# Mutations in a minibinder against a Spo0A C-terminal domain-containing protein

The binder covered a largely hydrophobic, helical surface with an acidic patch at one end. This surface belonged to a sporulation initiation factor Spo0A C-terminal domain-containing protein from Mediterraneibacter. All structures and binding outcomes described here were computed rather than measured.

Target sequence: MILYQTPMAGRIRRLLIQLGATPNYIGYRYLVEAICLSLVDPQNLELITKKIYLEVATTYQTTGSAVERNIRTVLEIIWREQTPMLKKIIGNGIRNRPCISQFIGYICSWIEDGNITVVPMQRPEDEIDEEADFREMVINAKRAWFEYTRTHANPDLKF

Starting binder sequence: PSPRQRQKAEMRQVMRSMLRDLLIFFRDVRDAHENGSGTTLADQTRRFNRIISDHERAFAAVAAQ

Here is the predicted structure of the unmutated complex.
Amino acid sequence: MILYQTPMAGRIRRLLIQLGATPNYIGYRYLVEAICLSLVDPQNLELITKKIYLEVATTYQTTGSAVERNIRTVLEIIWREQTPMLKKIIGNGIRNRPCISQFIGYICSWIEDGNITVVPMQRPEDEIDEEADFREMVINAKRAWFEYTRTHANPDLKF
Amino acid sequence: PSPRQRQKAEMRQVMRSMLRDLLIFFRDVRDAHENGSGTTLADQTRRFNRIISDHERAFAAVAAQ
């Protein structure tokens, strides 16, 4: 839940929609959480993928196998859609559907390569308004922290 | 790359840095909550505000070039 509300997660959510993911699938939420965890801890994804599934499972009160199954369903949808954005992220030479860990790796690399507009439907590169995008990012960050503080009312204080 | 293109690239770098620092901040908030850390909400809010203000200042400096 908590990472899902961050500004980074917001950009990942919009990116997954552009890749053809359906937000009402629970695997969409699991995938967003998994990508956020991978960005925070960029170690070898193949060695830590089961740890990521278990960490997501704890957050959503489910099992690691349910996390994996539901993420796979979303990846299958994204692969079937063959969107232009998918080709930008993974390149034109990949003919077989990547496994979940490879897919997460492609997303993380694309983001880390300076694609701060992880919402690729915003504008052509020469029309990007970095000042407006920065202001939106600050607003969204403040909203996320406000929501956290509202839902986790000062646990150190008596009511 | 033109001076304007370099400026825009620097702006995007500041934004990426802020996104990453905020992601780490929220991860740390989660970990403190789960571990029962002595970190207070007030201390966390000061750190949050510092991340925002530092990046607002950095962005403004790049934009003023």
């Amino acid at each position: 839940m908590i990472l899902y509300q961050t500004p980074m997660a917001g950009r990942i959510r919009r990116l997954l929609i552009q890749l053809g993911a359906t937000p009402n699938y629970i695997g969409y939420r699991y995938l967003v959480e998994a990508i956020c965890l991978s960005l925070v801890d960029p170690q070898n994804l193949e060695l830590i993928t089961k740890k990521i599934y278990l960490e997501v499972a704890t957050t959503y009160q489910t099992t690691g196998s349910a996390v994996e199954r539901n993420i796979r369903t979303v990846l299958e949808i994204i692969w079937r859609e063959q969107t232009p954005m998918l080709k930008k992220i993974i390149g034109n030479g990949i003919r077989n559907r990547p496994c979940i860990s490879q897919f997460i790796g492609y997303i993380c690399s694309w983001i880390e390569d300076g694609n701060i507009t992880v919402v690729p439907m915003q504008r052509p590169e020469d029309e990007i308004d970095e000042e407006a995008d920065f202001r939106e990012m600050v607003i969204n960050a403040k909203r996320a922290w406000f929501e956290y503080t509202r839902t986790h009312a000062n646990p150190d204080l008596k009511f | 790359p033109s001076p304007r293109q370099r400026q825009k690239a620097e702006m995007r770098q500041v934004m990426r840095s802020m996104l990453r620092d905020l992601l780490i901040f929220f991860r740390d908030v989660r970990d403190a909550h789960e571990n029962g850390s002595g970190t207070t909400l007030a201390d966390q809010t000061r750190r949050f505000n510092r991340i925002i203000s530092d990046h607002e200042r950095a962005f403004a400096a790049v934009a003023a070039q």

The first helix of the 65-residue binder ran from the target's acidic Glu125 and Glu130, past Met137 and Met8, to Trp145. Its second helix rested on the target's Phe134 and Trp145. Each variant was made from, and compared with, the current lead, initially the starting binder.

## Leucine 19 to arginine, glutamine 44 to phenylalanine, glutamate 56 to glutamine

Binding was evaluated for these mutations together, which were predicted to hurt it. The binder shifted, and position 19 exchanged hydrophobic packing on the target's Pro7, Met8 and Met137 for salt bridges with Glu46 and Glu112. On the second helix, Phe44 kept the contact with target Trp145 and added Phe159, while Gln56 stayed on target Phe134. The new charge pairs may have been poor compensation for the lost packing.

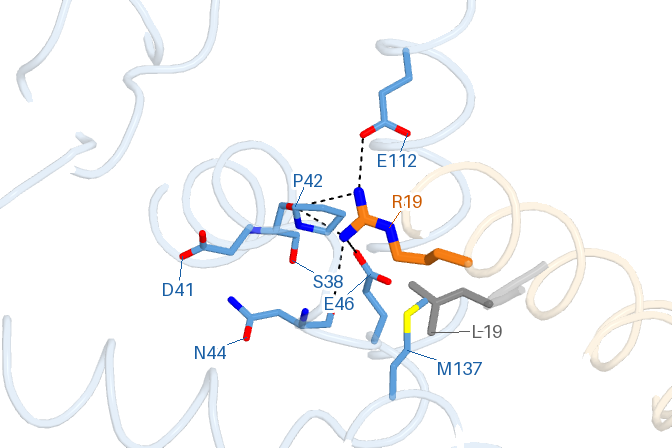
Leucine 19 to arginine near target Glu46, Glu112 and Met137, with the old side chain gray, the new one orange and target residues blue. Throughout, dashed lines are the polar contacts of just the one model drawn; the text goes by what most predictions agree on, which may be fewer bonds.

## Arginine 16 to proline, leucine 19 to tyrosine, threonine 45 to leucine

For this combination, predicted binding was higher, and it became the current lead. Tyr19 preserved the leucine's contacts and also reached the target's Thr117 and Arg11, hydrogen bonding to the latter. Position 16 moved from target Gly114 to Thr117, and Leu45 packed on target Trp145 without the threonine's hydrogen bond. Tyrosine plausibly suited a greasy site with a polar rim, although this variant did not separate the mutations' contributions.

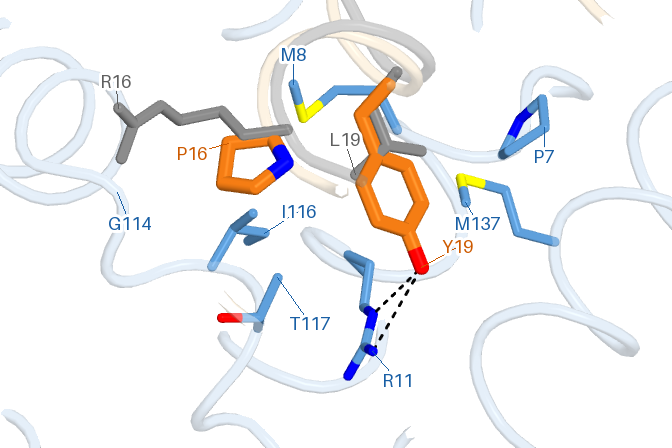
Leucine 19 to tyrosine and arginine 16 to proline, with target Pro7, Met8, Arg11, Thr117 and Met137.

## Methionine 11 to valine, leucine 22 to phenylalanine, phenylalanine 26 to methionine

The predicted effect of these mutations on affinity was strongly detrimental. Val11 still touched target Glu130, Phe22 added target Met137 to its Ala141 contact, and Met26 retained target Thr6, Ala144 and Trp145. The binder's Pro16 lost target Thr117, but such modest changes did not explain the large decline.

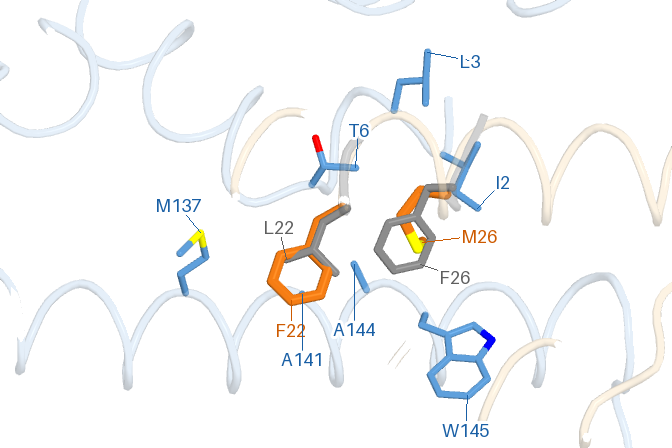
Phenylalanine 26 to methionine and leucine 22 to phenylalanine, with target Thr6, Met137, Ala141 and Trp145.

## Methionine 15 to valine

Methionine 15 to valine hurt predicted binding. The methionine had spanned the target's Thr117, Phe134 and Met137, whereas valine reached only Phe134. The short, branched side chain probably left this space underfilled.

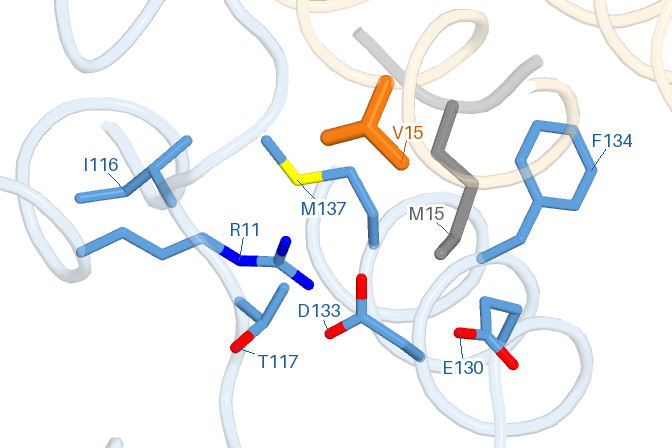
Methionine 15 to valine, with target Thr117, Phe134 and Met137.

## Leucine 22 to tyrosine

For leucine 22 to tyrosine, modelled binding was higher, and the variant became the current lead. Leucine had packed only on target Ala141, while tyrosine extended to Pro7 and Met137 as well. The larger ring appeared to bridge separate segments of the target, with no hydrogen bond evident.

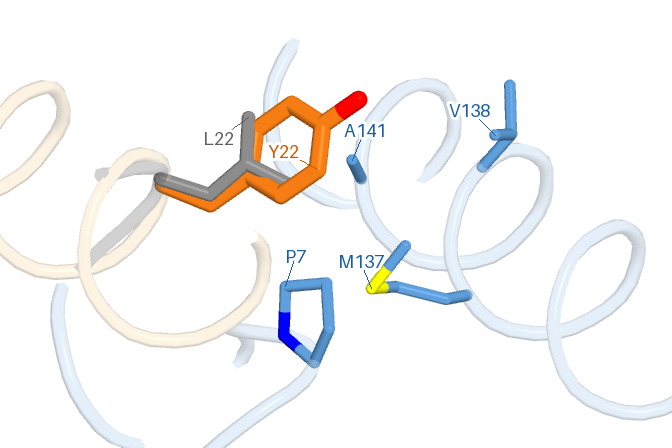
Leucine 22 to tyrosine, with target Pro7, Met137 and Ala141.

## Methionine 15 to glutamine, leucine 23 to tyrosine, phenylalanine 26 to isoleucine

The computed effect on affinity was severely detrimental, and the binder could not be placed reliably. In the lead, Met15 had lain on target Phe134 and Met137, Leu23 among target Met8, Cys36 and Leu39, and Phe26 against target Trp145. Added polarity, crowding or loss of the ring could each have disturbed these hydrophobic sites.

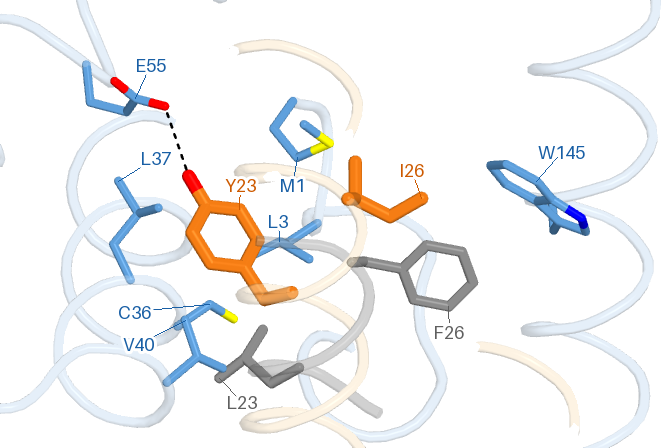
Leucine 23 to tyrosine and phenylalanine 26 to isoleucine, with target Leu3, Cys36, Val40 and Trp145.

## Lysine 8 to histidine, arginine 30 to methionine, glutamate 56 to arginine

Together, these mutations were predicted to hurt binding greatly, leaving its geometry uncertain. Lys8 had formed a salt bridge with target Glu130 and a hydrogen bond to the Ile128 backbone, which a shorter, mostly neutral histidine might not sustain. Arg30 and Glu56 had packed on target Ile2 and Phe134, respectively, and their replacement may also have mattered.

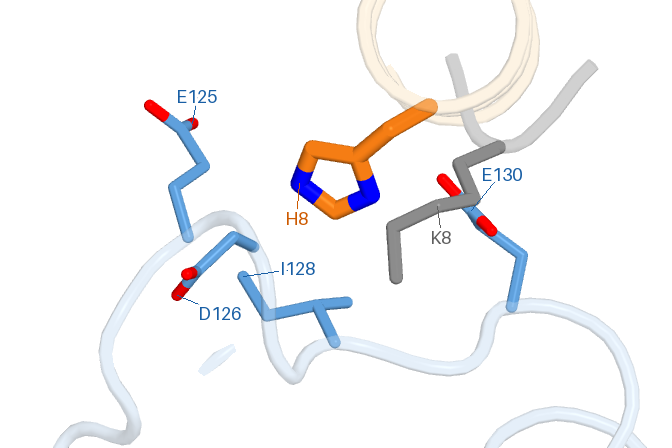
Lysine 8 to histidine, with target Glu125, Ile128 and Glu130.

## Phenylalanine 25 to leucine

For phenylalanine 25 to leucine, expected binding was lower. The phenylalanine had rested on target Trp145, but leucine made no consistent contact, suggesting that the ring's reach was useful. Farther away, the binder's Arg12 lost its salt bridge to target Glu125.

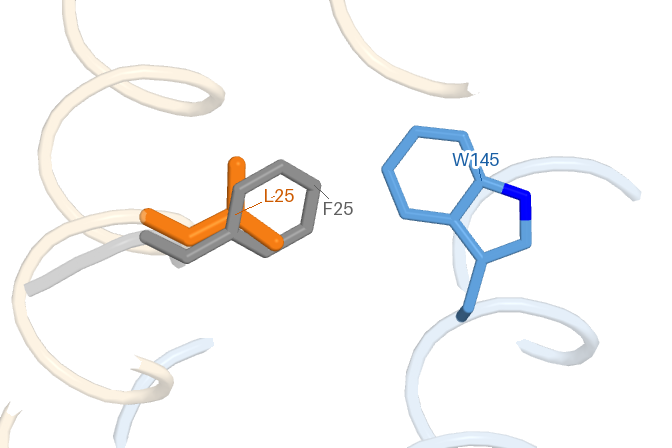
Phenylalanine 25 to leucine beside target Trp145.

## Proline 16 to arginine

The predicted effect of proline 16 to arginine, a return to the starting residue, was strongly detrimental. Proline had fitted against the target's Gly114, Ile116 and Thr117. Arginine instead packed on target Glu112 and Asp113 and hydrogen bonded to the Glu112 backbone, while the binder's Tyr19 lost target Pro7 and Arg11. The compact proline probably let this part of the helix sit closely against the target.

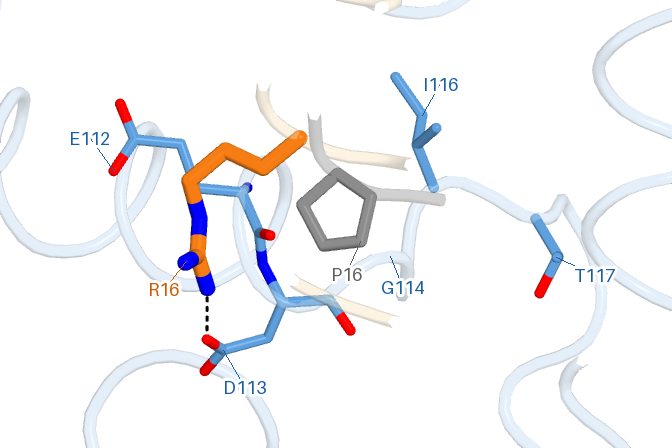
Proline 16 to arginine, with target Glu112, Asp113, Gly114, Ile116 and Thr117.

## Arginine 12 to lysine, arginine 27 to glutamine, arginine 30 to phenylalanine

Replacing these arginines greatly hurt computed binding, and no dependable arrangement emerged. Arg12 had paired with target Glu125 and Glu130, while Arg27 and Arg30 had packed on target Val40 and Ile2. Lysine conserved the charge at position 12 but not arginine's broad hydrogen-bonding group, one of several possible causes.

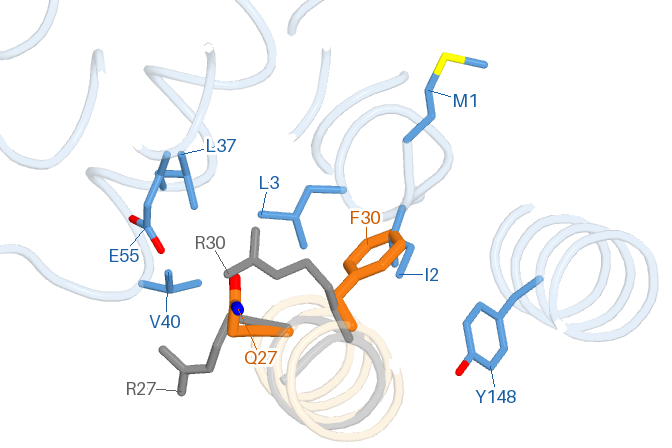
Arginine 30 to phenylalanine and arginine 27 to glutamine, laid onto the lead's pose, with target Ile2, Val40 and Glu55.

## Tyrosine 19 to arginine

For tyrosine 19 to arginine, predicted binding was far lower. Of the tyrosine's packing partners on the target, only Met137 remained, and the hydrogen bond to target Arg11 gave way to a close approach of positive charges. Lost packing and repulsion probably both contributed.

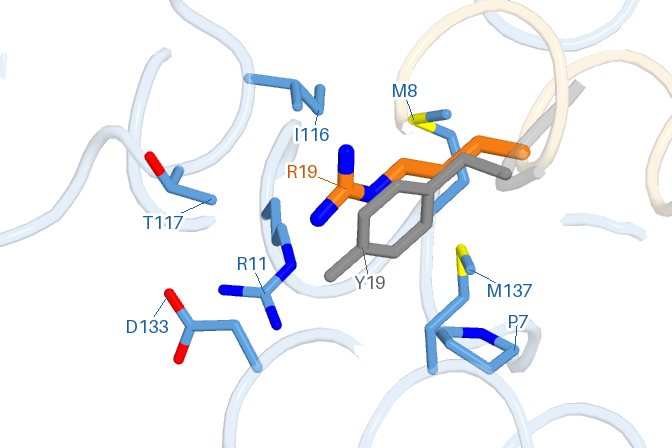
Tyrosine 19 to arginine, with target Pro7, Met8, Arg11 and Met137.

## Lysine 8 to proline, leucine 23 to valine, arginine 27 to threonine

The modelled effect of this set on affinity was highly detrimental. Pro8 only grazed target Glu130, without the lysine's salt bridge. Val23 and Thr27 had no persistent partners, whereas their predecessors had both packed on target Val40. Shortening these side chains appeared to loosen the charged and hydrophobic anchors together.

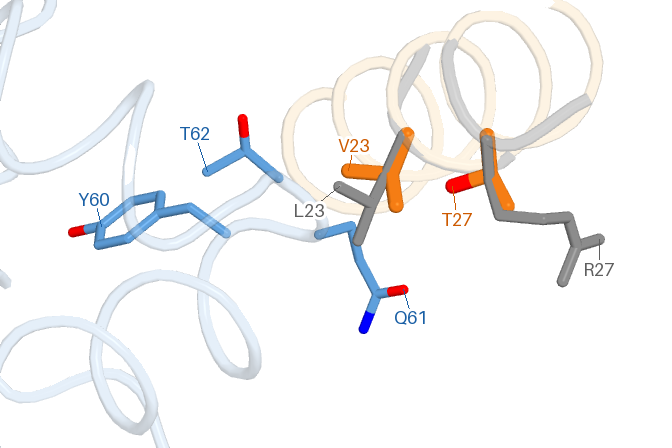
Leucine 23 to valine and arginine 27 to threonine, with the old binder laid onto the new pose beside target Tyr60, Gln61 and Thr62.

## Leucine 41 to isoleucine

Binding was evaluated for leucine 41 to isoleucine, which was predicted neither to help nor to hurt appreciably. Isoleucine stayed on target Trp145 and traded Asn154 for Tyr148 and Thr149. This edge of the interface seemed to accept either shape, and the lead kept leucine.

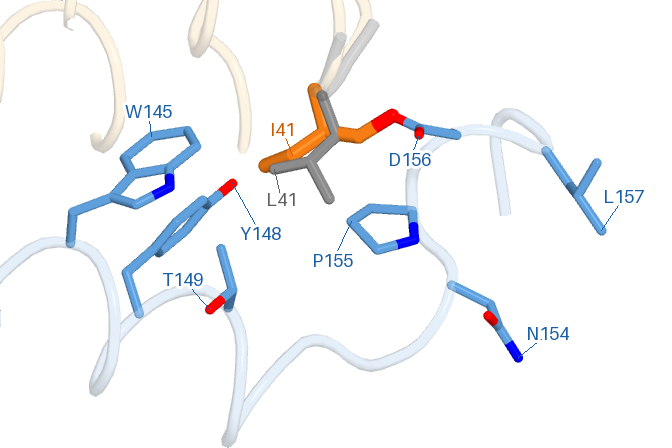
Leucine 41 to isoleucine, with target Trp145, Tyr148, Thr149 and Asn154.

## Methionine 18 to isoleucine

For methionine 18 to isoleucine, computed binding was lower. Both residues packed on target Phe134 and Met137, so direct contacts offered no explanation. Nearby, the binder's Met15, Pro16 and Tyr22 lost target Asp133, Thr117 and Pro7, respectively, suggesting that the branched side chain altered how the helix sat.

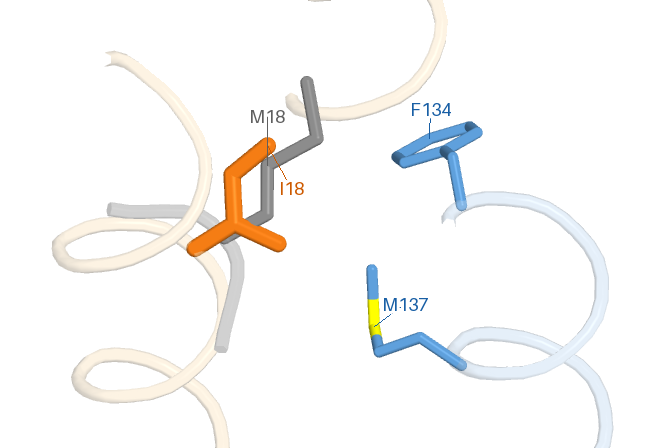
Methionine 18 to isoleucine, with target Phe134 and Met137.

## Tyrosine 19 to arginine, tyrosine 22 to leucine, leucine 41 to arginine

The expected effect of these mutations on affinity was strongly detrimental. The binder shifted, Arg19 again approached target Arg11, and Leu22 lacked the tyrosine's contacts with target Pro7 and Met137. Arg41 stayed on target Trp145 and gained hydrogen bonds to His152 and the Thr149 backbone, which apparently could not offset losing both central rings.

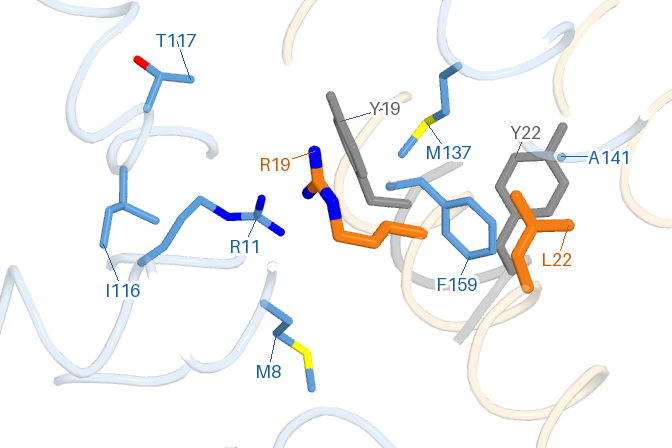
Tyrosine 19 to arginine and tyrosine 22 to leucine, with target Arg11, Met137, Ala141 and Phe159.

## Arginine 12 to glutamine, phenylalanine 26 to tyrosine, isoleucine 52 to valine

This combination was predicted to hurt binding severely, and the complex could not be modelled with confidence. Glutamine lacked the charge that had linked Arg12 to target Glu125 and Glu130. Tyrosine added a hydroxyl where Phe26 had packed among target Ile2, Thr6, Ala144 and Trp145, and valine shortened a side chain that had touched target Lys142. The individual effects remained unresolved.

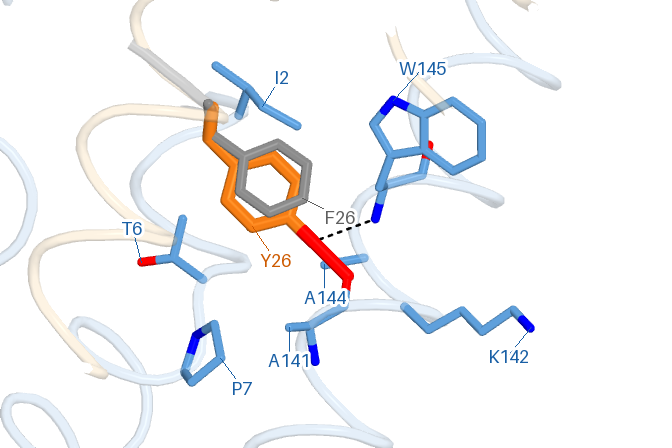
Phenylalanine 26 to tyrosine, with target Ile2, Thr6, Ala144 and Trp145.

## Leucine 23 to isoleucine

For leucine 23 to isoleucine, modelled binding was much lower. Isoleucine retained the target's Leu3 and Val40 but lost Thr6, Met8, Cys36 and Leu39. Since the residues are isomers, the pocket probably selected for shape, with branching near the backbone preventing a deep fit.

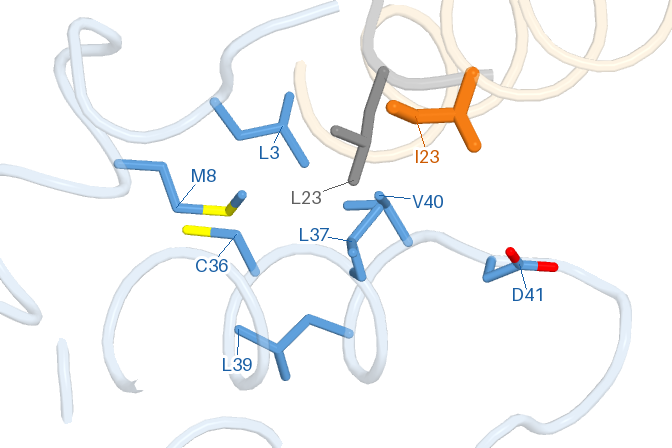
Leucine 23 to isoleucine, with target Leu3, Met8, Cys36, Leu39 and Val40.

## Threonine 40 to lysine, alanine 42 to leucine, isoleucine 52 to valine

The predicted effect of these mutations was strongly detrimental. Loop position 40 made no lasting contact before or after. Leu42 reached target Tyr148 and Leu157, which alanine had not, and position 52 moved from target Lys142 to Val138. The binder shifted and its Lys8 lost target Ile128 and Glu130, so new packing at one end may have come at the expense of the other.

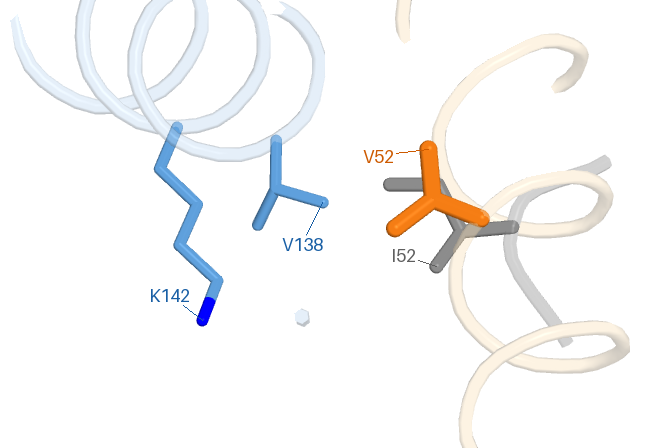
Isoleucine 52 to valine, with target Val138 and Lys142.

## Histidine 33 to glutamine

Histidine 33 to glutamine left predicted binding about the same and was not carried forward. Glutamine kept the packing on target His152 and added a hydrogen bond to it. At this peripheral site, the bond may merely have replaced one to water.

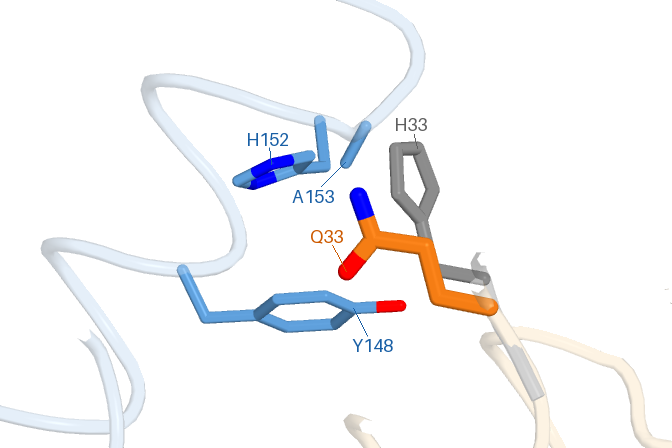
Histidine 33 to glutamine, with target Tyr148, His152 and Ala153.

## The final design and the target's preferences

The best design overall carried arginine 16 to proline, leucine 19 to tyrosine, leucine 22 to tyrosine and threonine 45 to leucine. Its interface was modelled with confidence, and its predicted binding was far better than that of the starting binder.

Final binder sequence: PSPRQRQKAEMRQVMPSMYRDYLIFFRDVRDAHENGSGTTLADQLRRFNRIISDHERAFAAVAAQ

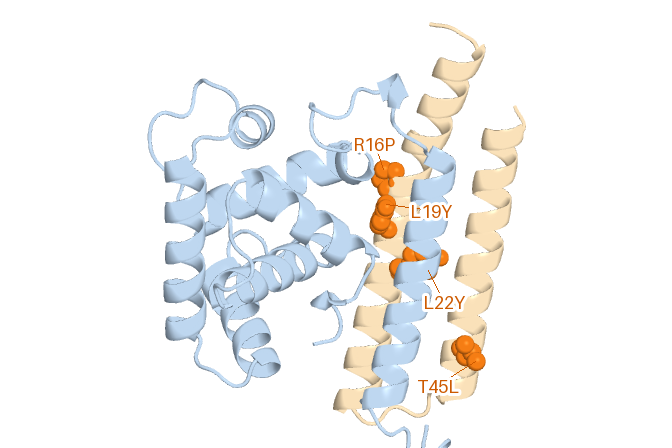
The final complex, with the target pale blue, the binder pale orange and side chains differing from the start as orange spheres.

The predictions favored a closely fitted first helix. At its center were a compact Pro16 against target Gly114, Ile116 and Thr117, and Tyr19 and Tyr22 spanning target Pro7 and Met137, with Tyr19 also hydrogen bonding to target Arg11. Flexible methionines at binder positions 15 and 18 suited target Phe134 and Met137, Leu23 filled the pocket around target Met8 and Cys36, and Phe25 supplied a ring against target Trp145.

Support was less direct for the binder's Phe26 beside target Trp145, and for its positively charged Lys8 and Arg12 at the acidic patch, because these were changed only in combinations. The contribution of the binder's Leu45 was never isolated, and its positions 33 and 41 tolerated conservative replacements.

The predictions disfavored arginine at binder positions 16 and 19, side chains branched near the backbone at 15, 18 and 23, and new peripheral contacts accompanied by loss of the central packing or the salt bridges at the acidic patch.